# Fitting a minibinder to an ABC transporter ATPase

A tryptophan sits in a helix of this target, near a methionine and a cysteine, at a site that also holds several arginines. The protein is the ATPase subunit of an ABC-type multidrug transport system from Arthrobacter, or possibly one domain of it, and its partner is a 91-residue helical minibinder. Nothing here is measured: all structures and binding effects are computational predictions.

Target sequence: MPASTSFEASIEIDSVTAGYRQGTPVLDGLSLSMNEPGLYRVAGSNGSGKSTLLELISGFLQPWAGSVRLCGIDASSPDARHVRSVCRTTPALYPSMTVHDHLALAARSRQVGPEAGLARLAKYGLKDWVEQPVSMLSTGNIRKLWLLMCTVADTPVVAIDEPFNGMDVRGIEALIDELGDWAQHKVVVLISHTIPEQLTVRHSFVFKEEGAIA

Starting binder: MVDKVIKLVRKRAEEKMKKATEEEIEVLIEQARIALEYFEEKNPGKNESIAEYLKVLIPVAIIFILKDPPVFRELSEQFLEALKELYKEYS

A model of the two together, with the target as the first chain:
């Protein structure tokens, strides 16, 4: 990241049509804006477009029409990677690599220092597992590692899909604390059925059938 | 050896990813280089073959291309396929 560049945290979705099979849009002409730091909840039934919104923010899915901009940068541009952290629901970890290897590679991939994520391991109760291969981890510890990897970089946009499922009390408490801190200066999108009462939500978007928002 | 493997990967990606911009290919190449350099640091003194370096790249590329893609899905998948083709050729 150029040191002279300043990014105001924002997500702008402008008249987006997107889907996976031509002629069958999941989102059809969607517009929404998140222009202030805060925690934004996204809710809705399965198949309503929540995951498609996440994939647009991640840049993995290009819209057929319209635009998605993160901090003024088109999400489809490689440059947008520098301003976003995206944590999808399903972990993608390699069983024979250690916890340390996953975090080290994630930090290097995002060009952050080797200490990124290590202090957070202790907060999430993973300190004793650092040198263990992922194959030795419980499902809950896998979810914690995944979250730490996906959010290892300090970015103005953070989007997280169902992070509380399968997490133990210590992980939930650590994540609540981090979400509260992030919301003070980041746009944080949280796809979740439930929101812990300790968190203040700036706005909730409820996806309806056909990708419409109420 | 990292440089040699990266040169092979870049050439194959350029051949396979005809719709990708030069920038899109380079961001994927950067991720591959980071992975190879990390594993070289963890295994000092080993003289691995080209095939062994490519073998390391495939699982790492799967994780990071799918987790934190620098480019959209079609290009990410084409890059992964280029790595698999090279591995098959050198193994």
């Amino acid at each position: 990241m150029p040191a002279s560049t300043s990014f105001e945290a924002s997500i702008e979705i402008d008249s987006v049509t997107a889907g996976y099979r031509q002629g069958t849009p999941v989102l059809d002409g969607l517009s929404l804006s998140m222009n202030e730091p805060g925690l934004y909840r996204v809710a809705g039934s399965n198949g309503s477009g929540k995951s498609t919104l996440l994939e647009l923010i991640s840049g993995f899915l290009q819209p057929w029409a319209g635009s998605v901009r993160l901090c003024g940068i088109d999400a489809s541009s490689p440059d947008a990677r520098h301003v976003r952290s995206v944590c999808r629901t399903t972990p993608a970890l390699y069983p024979s690599m250690t916890v340390h290897d996953h975090l080290a590679l994630a930090a290097r991939s995002r060009q952050v220092g080797p200490e990124a994520g290590l202090a957070r391991l202790a907060k999430y109760g993973l300190k004793d597992w650092v040198e263990q291969p992922v194959s030795m981890l419980s499902t809950g510890n896998i979810r914690k590692l995944w979250l730490l990897m996906c959010t290892v970089a300090d970015t103005p946009v953070v989007a997280i899909d169902e992070p509380f499922n399968g997490m133990d009390v210590r992980g939930i408490e650590a994540l609540i604390d981090e979400l509260g801190d992030w919301a003070q200066h980041k746009v944080v999108v949280l796809i979740s059925h439930t929101i812990p009462e300790q968190l203040t939500v700036r706005h909730s978007f409820v996806f309806k059938e056909e990708g419409a928002i109420a | 050896m990292v440089d040699k493997v990266i040169k092979l990967v870049r050439k194959r990606a350029e051949e396979k990813m005809k719709k990708a911009t030069e920038e899109e290919i380079e961001v994927l190449i950067e991720q591959a280089r980071i992975a190879l350099e990390y594993f070289e640091e963890k295994n000092p003194g080993k003289n691995e073959s080209i095939a062994e370096y490519l073998k390391v790249l495939i699982p790492v590329a799967i994780i990071f291309i799918l987790k934190d893609p620098p480019v959209f899905r079609e290009l990410s998948e084409q890059f992964l396929e280029a790595l698999k083709e090279l591995y098959k050729e050198y193994s």

A script picks the mutations, always in the binder. Each variant is compared with the parent, the best design up to that point.

## Helices 2 and 3 around target Leu105

Binder Tyr38, in helix 2, hydrogen-bonds to target Asp101 and rests against it, Ala104, Leu105 and Arg108. The p.Tyr38Gln variant shows much poorer predicted binding. No reliable bound arrangement emerges. Glutamine can hydrogen-bond, but probably cannot replace the ring's broad surface.

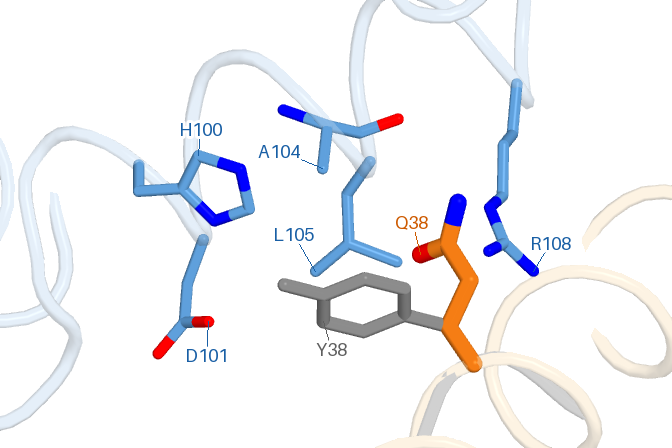
The p.Tyr38Gln variant laid onto the parent's pose near target Asp101, Leu105 and Arg108, with the old side chain gray, the new one orange and target residues blue. Here and below, any dashes link polar atoms that lie close in one sampled model; the text goes by what most predictions agree on, which may be fewer bonds.

Next, p.Tyr38Glu replaces the same ring, while p.Leu66Val shortens a helix 3 residue that grazes target Phe60 and Arg88. The predicted outcome is a large loss of binding, again without a dependable pose. Removing the ring and putting an acid near Asp101 could explain it, though valine may contribute.

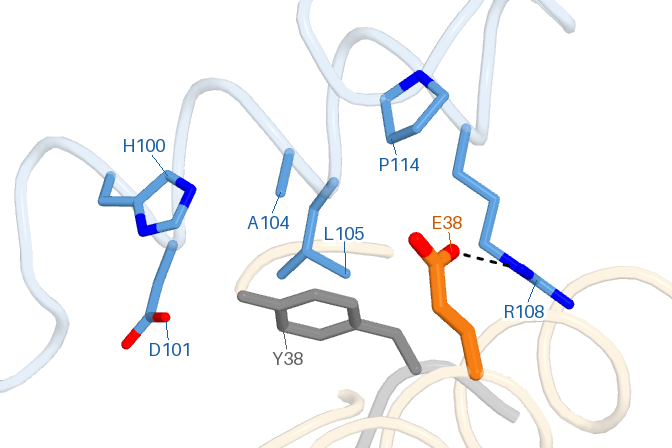
The p.Tyr38Glu mutation with target Asp101, Ala104, Leu105 and Arg108.

Binder Glu30, also in helix 2, hydrogen-bonds to target Gln111. For predicted binding, p.Glu30Gly is inconsequential. Glycine makes no lasting contact, while binder Arg73 gains a salt bridge to target Glu55. The original hydrogen bond seems dispensable.

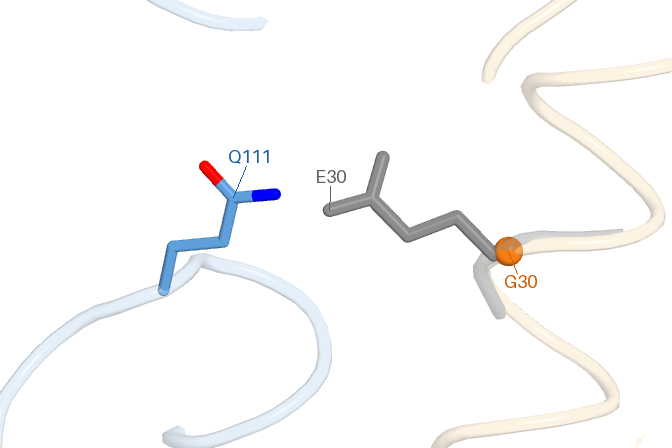
The p.Glu30Gly mutation with target Gln111.

In helix 3, binder Phe64 lies against target Leu105, Ala106 and Met149. With p.Phe64Trp, the binder is predicted to grip about the same. Tryptophan keeps Leu105 and trades the others for Ser109, so either aromatic ring appears adequate.

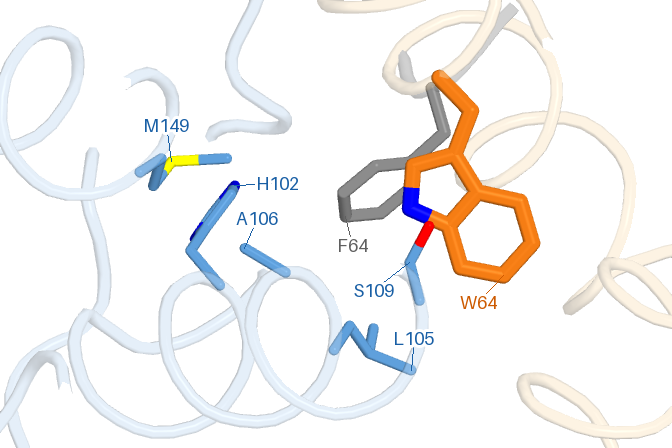
The p.Phe64Trp mutation with target Leu105, Ala106, Ser109 and Met149.

Back at binder Tyr38 and its contacts from target Asp101 to Arg108, the p.Tyr38Arg variant shows far poorer modelled binding. Its placement is uncertain. Arginine could in principle pair with Asp101, but three polar replacements now suggest that the ring itself matters.

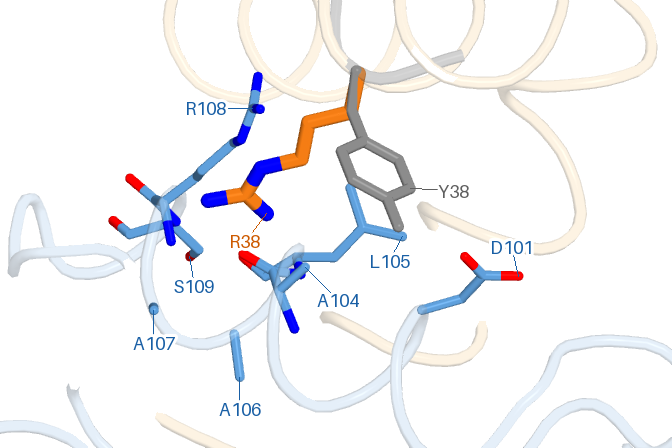
The p.Tyr38Arg variant laid onto the parent's pose near target Asp101, Leu105 and Arg108.

## Helix 3 and the loop that follows

Binder Asp68, in the loop, forms salt bridges with target Arg81 and Arg110, plus a backbone hydrogen bond to Arg81. Nearby Pro70 brushes target Pro78 and Arg81. The computed outcome of p.Asp68Asn with p.Pro70Tyr is no real change in binding. Asparagine loses the bridges and only skims target Val86 and Arg88, while tyrosine leans on Arg81 and hydrogen-bonds to Ser109. These new contacts may offset the lost charge.

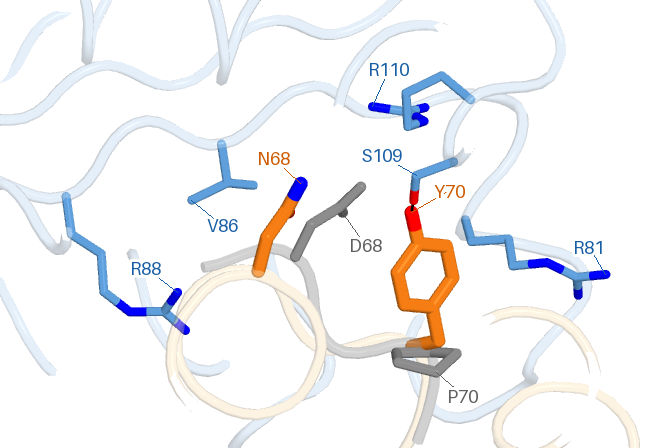
The p.Asp68Asn and p.Pro70Tyr mutations with target Arg81, Ser109 and Arg110.

Binder Val56, in helix 3, has no consistent contact with the target. For predicted binding, p.Val56Tyr is beneficial, and this variant becomes the parent. The larger side chain just reaches target Leu105, a touch too light to explain the gain clearly.

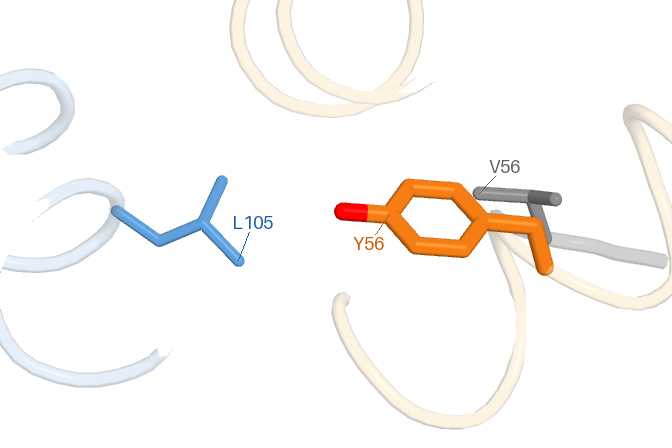
The p.Val56Tyr mutation with target Leu105.

Now p.Asp68Asn comes alone, replacing the partner of target Arg81 and Arg110. With it, the binder is predicted to grip much worse. Asparagine only grazes Arg110, and binder Phe72 leaves target Gln62. Since the shape is nearly unchanged, charge is the likely cause. Tyr70 may well have compensated earlier, although the parent differed then.

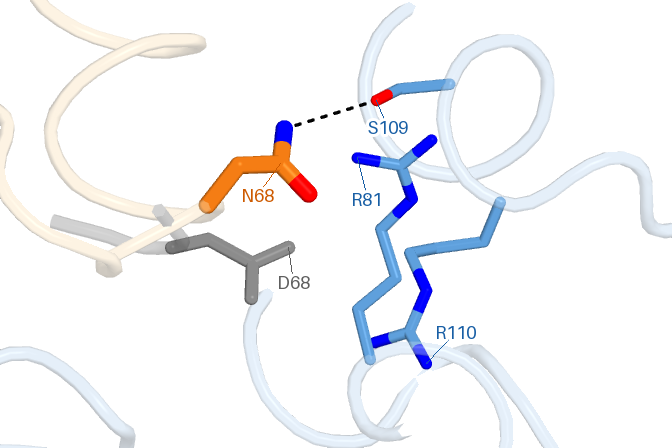
The p.Asp68Asn mutation with target Arg81, Ser109 and Arg110.

The p.Asp68Leu variant, with a hydrocarbon in place of that arginine-bound acid, shows far poorer predicted binding. The binder shifts: leucine settles on target Phe60, and binder Gln31 loses part of its hold on target Ser109. The new hydrophobic contact apparently cannot replace the salt bridges.

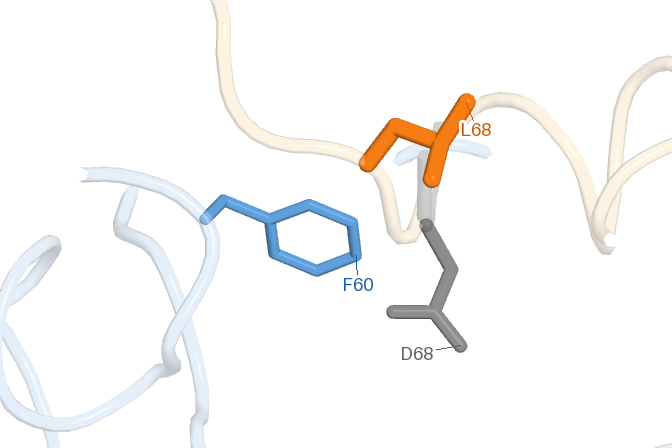
The p.Asp68Leu mutation beside target Phe60, with the parent laid onto the new pose.

## Around target Arg108, Arg110 and Trp146

Binder Glu41, in helix 2, forms a salt bridge with target Arg108. The predicted outcome of p.Glu41Met is a gain in binding, so it joins Tyr56 in the parent. Methionine lies against Arg108, whose side chain offers carbon surface as well as charge. Contacts also change elsewhere, with binder Lys67 reaching target Ala106 and Pro69 reaching Ser58, so the gain may not be local.

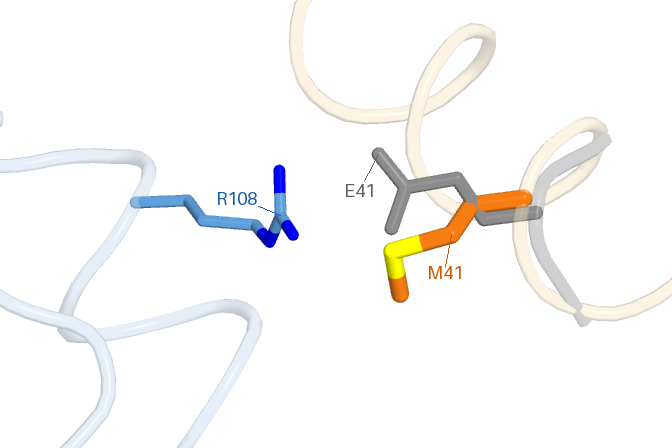
The p.Glu41Met mutation with target Arg108.

In helix 3, binder Val60 touches target Leu105, and Lys67 lies against Ala106, Trp146, Met149 and Cys150. For modelled binding, p.Val60His with p.Lys67Ile is very harmful. Histidine contacts Met97 and Leu105, and isoleucine keeps all but Ala106. Binder Phe64, however, loses Leu105 and Ser109. A polar ring or a branched side chain could be disturbing the fit, and the two cannot be separated here.

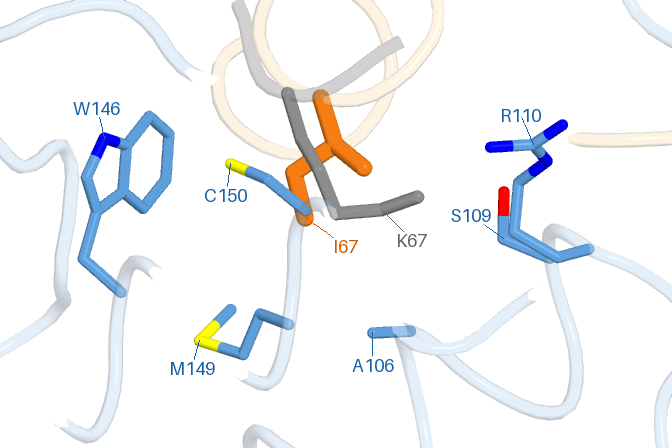
The p.Lys67Ile mutation with target Ala106, Trp146, Met149 and Cys150.

Binder Asp68 still bridges target Arg81 and Arg110. With p.Asp68Ile, the binder is predicted to grip far worse. No trustworthy pose is found, consistent with another uncharged residue leaving those arginines without their partner.

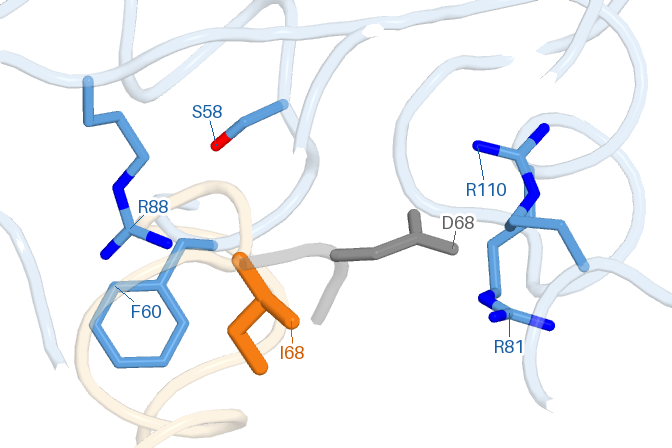
The p.Asp68Ile variant laid onto the parent's pose near target Phe60, Arg81 and Arg110.

Next, p.Lys67Met changes the residue on the target's Trp146 patch, and p.Phe72Thr replaces a loop residue resting on target Gln62. This variant shows better predicted binding, and both mutations carry forward. Methionine keeps lysine's contacts and adds Arg110, while threonine skims Gly59, Phe60 and Gln62. Binder Arg73 also gains a salt bridge to target Glu55. A long, unbranched, neutral side chain plausibly suits this hydrophobic patch beside an arginine, but neither mutation can claim the gain alone.

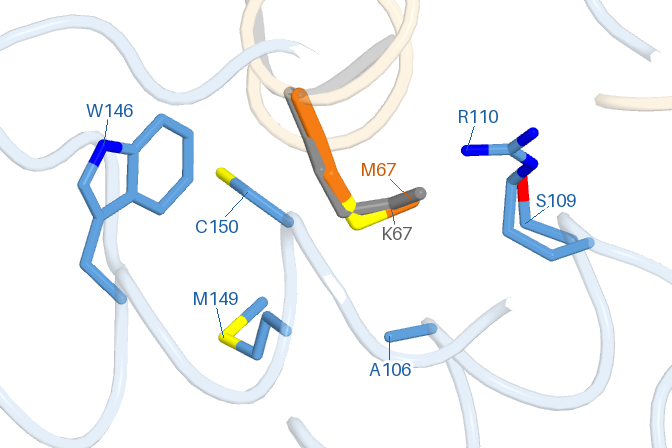
The p.Lys67Met mutation with target Ala106, Arg110, Trp146, Met149 and Cys150.

## Along both interface helices

Binder Gln31, in helix 2, hydrogen-bonds to the side chain and backbone of target Ser109, while Val60 now touches Met97 and Leu105. The predicted outcome of p.Gln31Glu with p.Val60Ala is a loss of binding. Glutamate gains a salt bridge to target Arg81 and still bonds to Ser109, but not to its backbone. Alanine loses steady contact. Either loss could outweigh the new bridge.

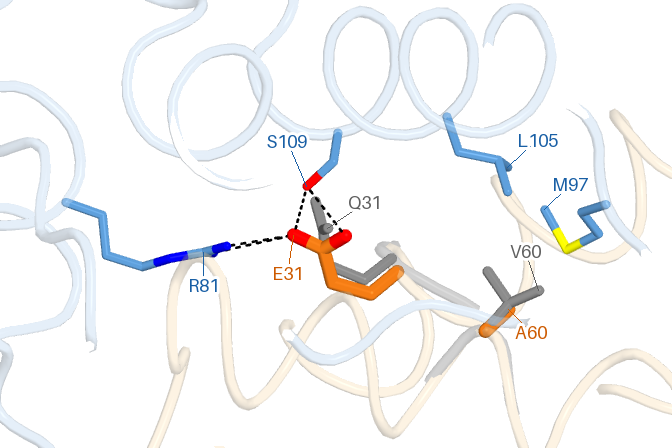
The p.Gln31Glu and p.Val60Ala mutations with target Arg81, Met97, Leu105 and Ser109.

Binder Pro59, in helix 3, sits against target Tyr94. For predicted binding, p.Pro59Met makes little difference. Methionine keeps Tyr94 and adds Met97, but binder Val60 loses Met97 and Ile63 loses target Leu93. Packing seems redistributed rather than improved.

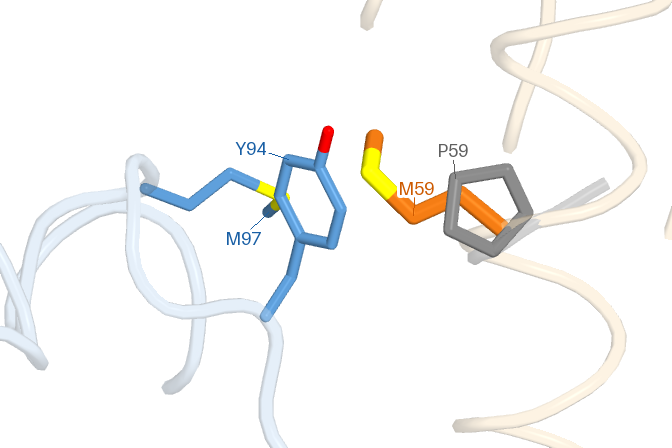
The p.Pro59Met mutation with target Tyr94 and Met97.

Binder Leu66 now touches target Phe60 and Ala92 and makes a backbone hydrogen bond to Arg88, while Pro70 brushes Pro78 and Arg81. With p.Leu66Asn and p.Pro70Gly, the binder is expected to grip about the same. Asparagine keeps the backbone bond and Ala92, exchanging Phe60 for Trp146, and glycine makes only glancing contacts. Binder Asp68 loses its bridge to Arg81, so that particular pairing may be expendable while the acid remains near Arg110.

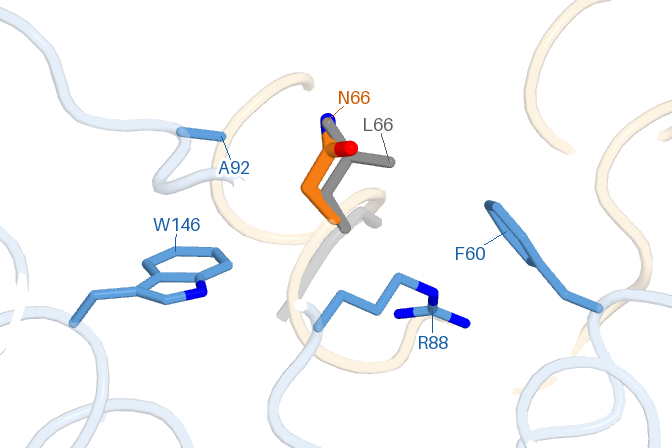
The p.Leu66Asn mutation with target Phe60, Arg88, Ala92 and Trp146.

Binder Met41 rests on target Arg108. The p.Met41Glu variant, a reversion, shows essentially unchanged predicted binding, and the parent keeps methionine. The salt bridge returns. Methionine's earlier advantage therefore seems to depend on the rest of the binder.

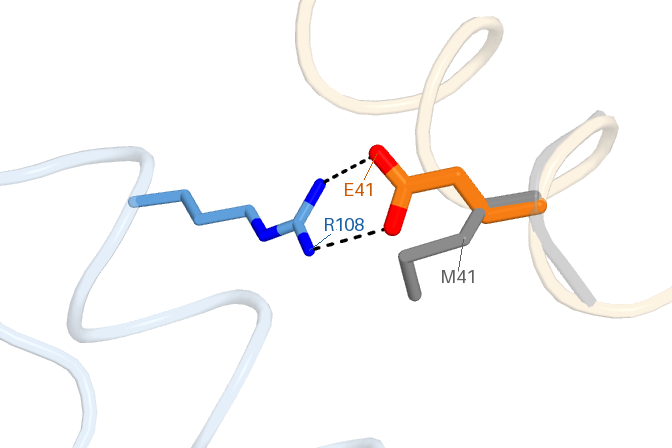
The p.Met41Glu mutation with target Arg108.

## What this target wants

The best design carries p.Glu41Met, p.Val56Tyr, p.Lys67Met and p.Phe72Thr. It is predicted to bind far better than the starting binder, with a confidently modelled interface.

Final binder: MVDKVIKLVRKRAEEKMKKATEEEIEVLIEQARIALEYFEMKNPGKNESIAEYLKYLIPVAIIFILMDPPVTRELSEQFLEALKELYKEYS

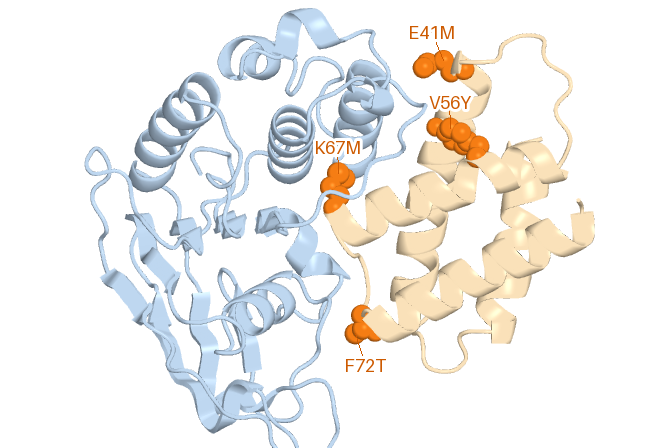
The final complex, with the target pale blue, the binder pale orange and side chains that differ from the start as orange spheres.

The predictions favor two anchors on the binder: tyrosine at 38, covering target Leu105 and bonding to Asp101, and aspartate at 68, facing target Arg81 and Arg110. Between them, they favor hydrophobic packing from helix 3, with Tyr56 near target Leu105, an aromatic ring at 64, and Met67 on the target's Trp146 patch. Met67 is supported only together with binder Thr72. Binder Gln31 and Val60 are worth keeping, though that evidence also comes from paired mutations.

Binder positions 30 and 59 appear tolerant, as do 66 and 70 when changed together, and 41 accepts methionine or glutamate. The predictions argue most strongly against replacing the ring at 38 with a flexible polar side chain, removing the charge at 68 without compensating contacts, or combining His60 with Ile67.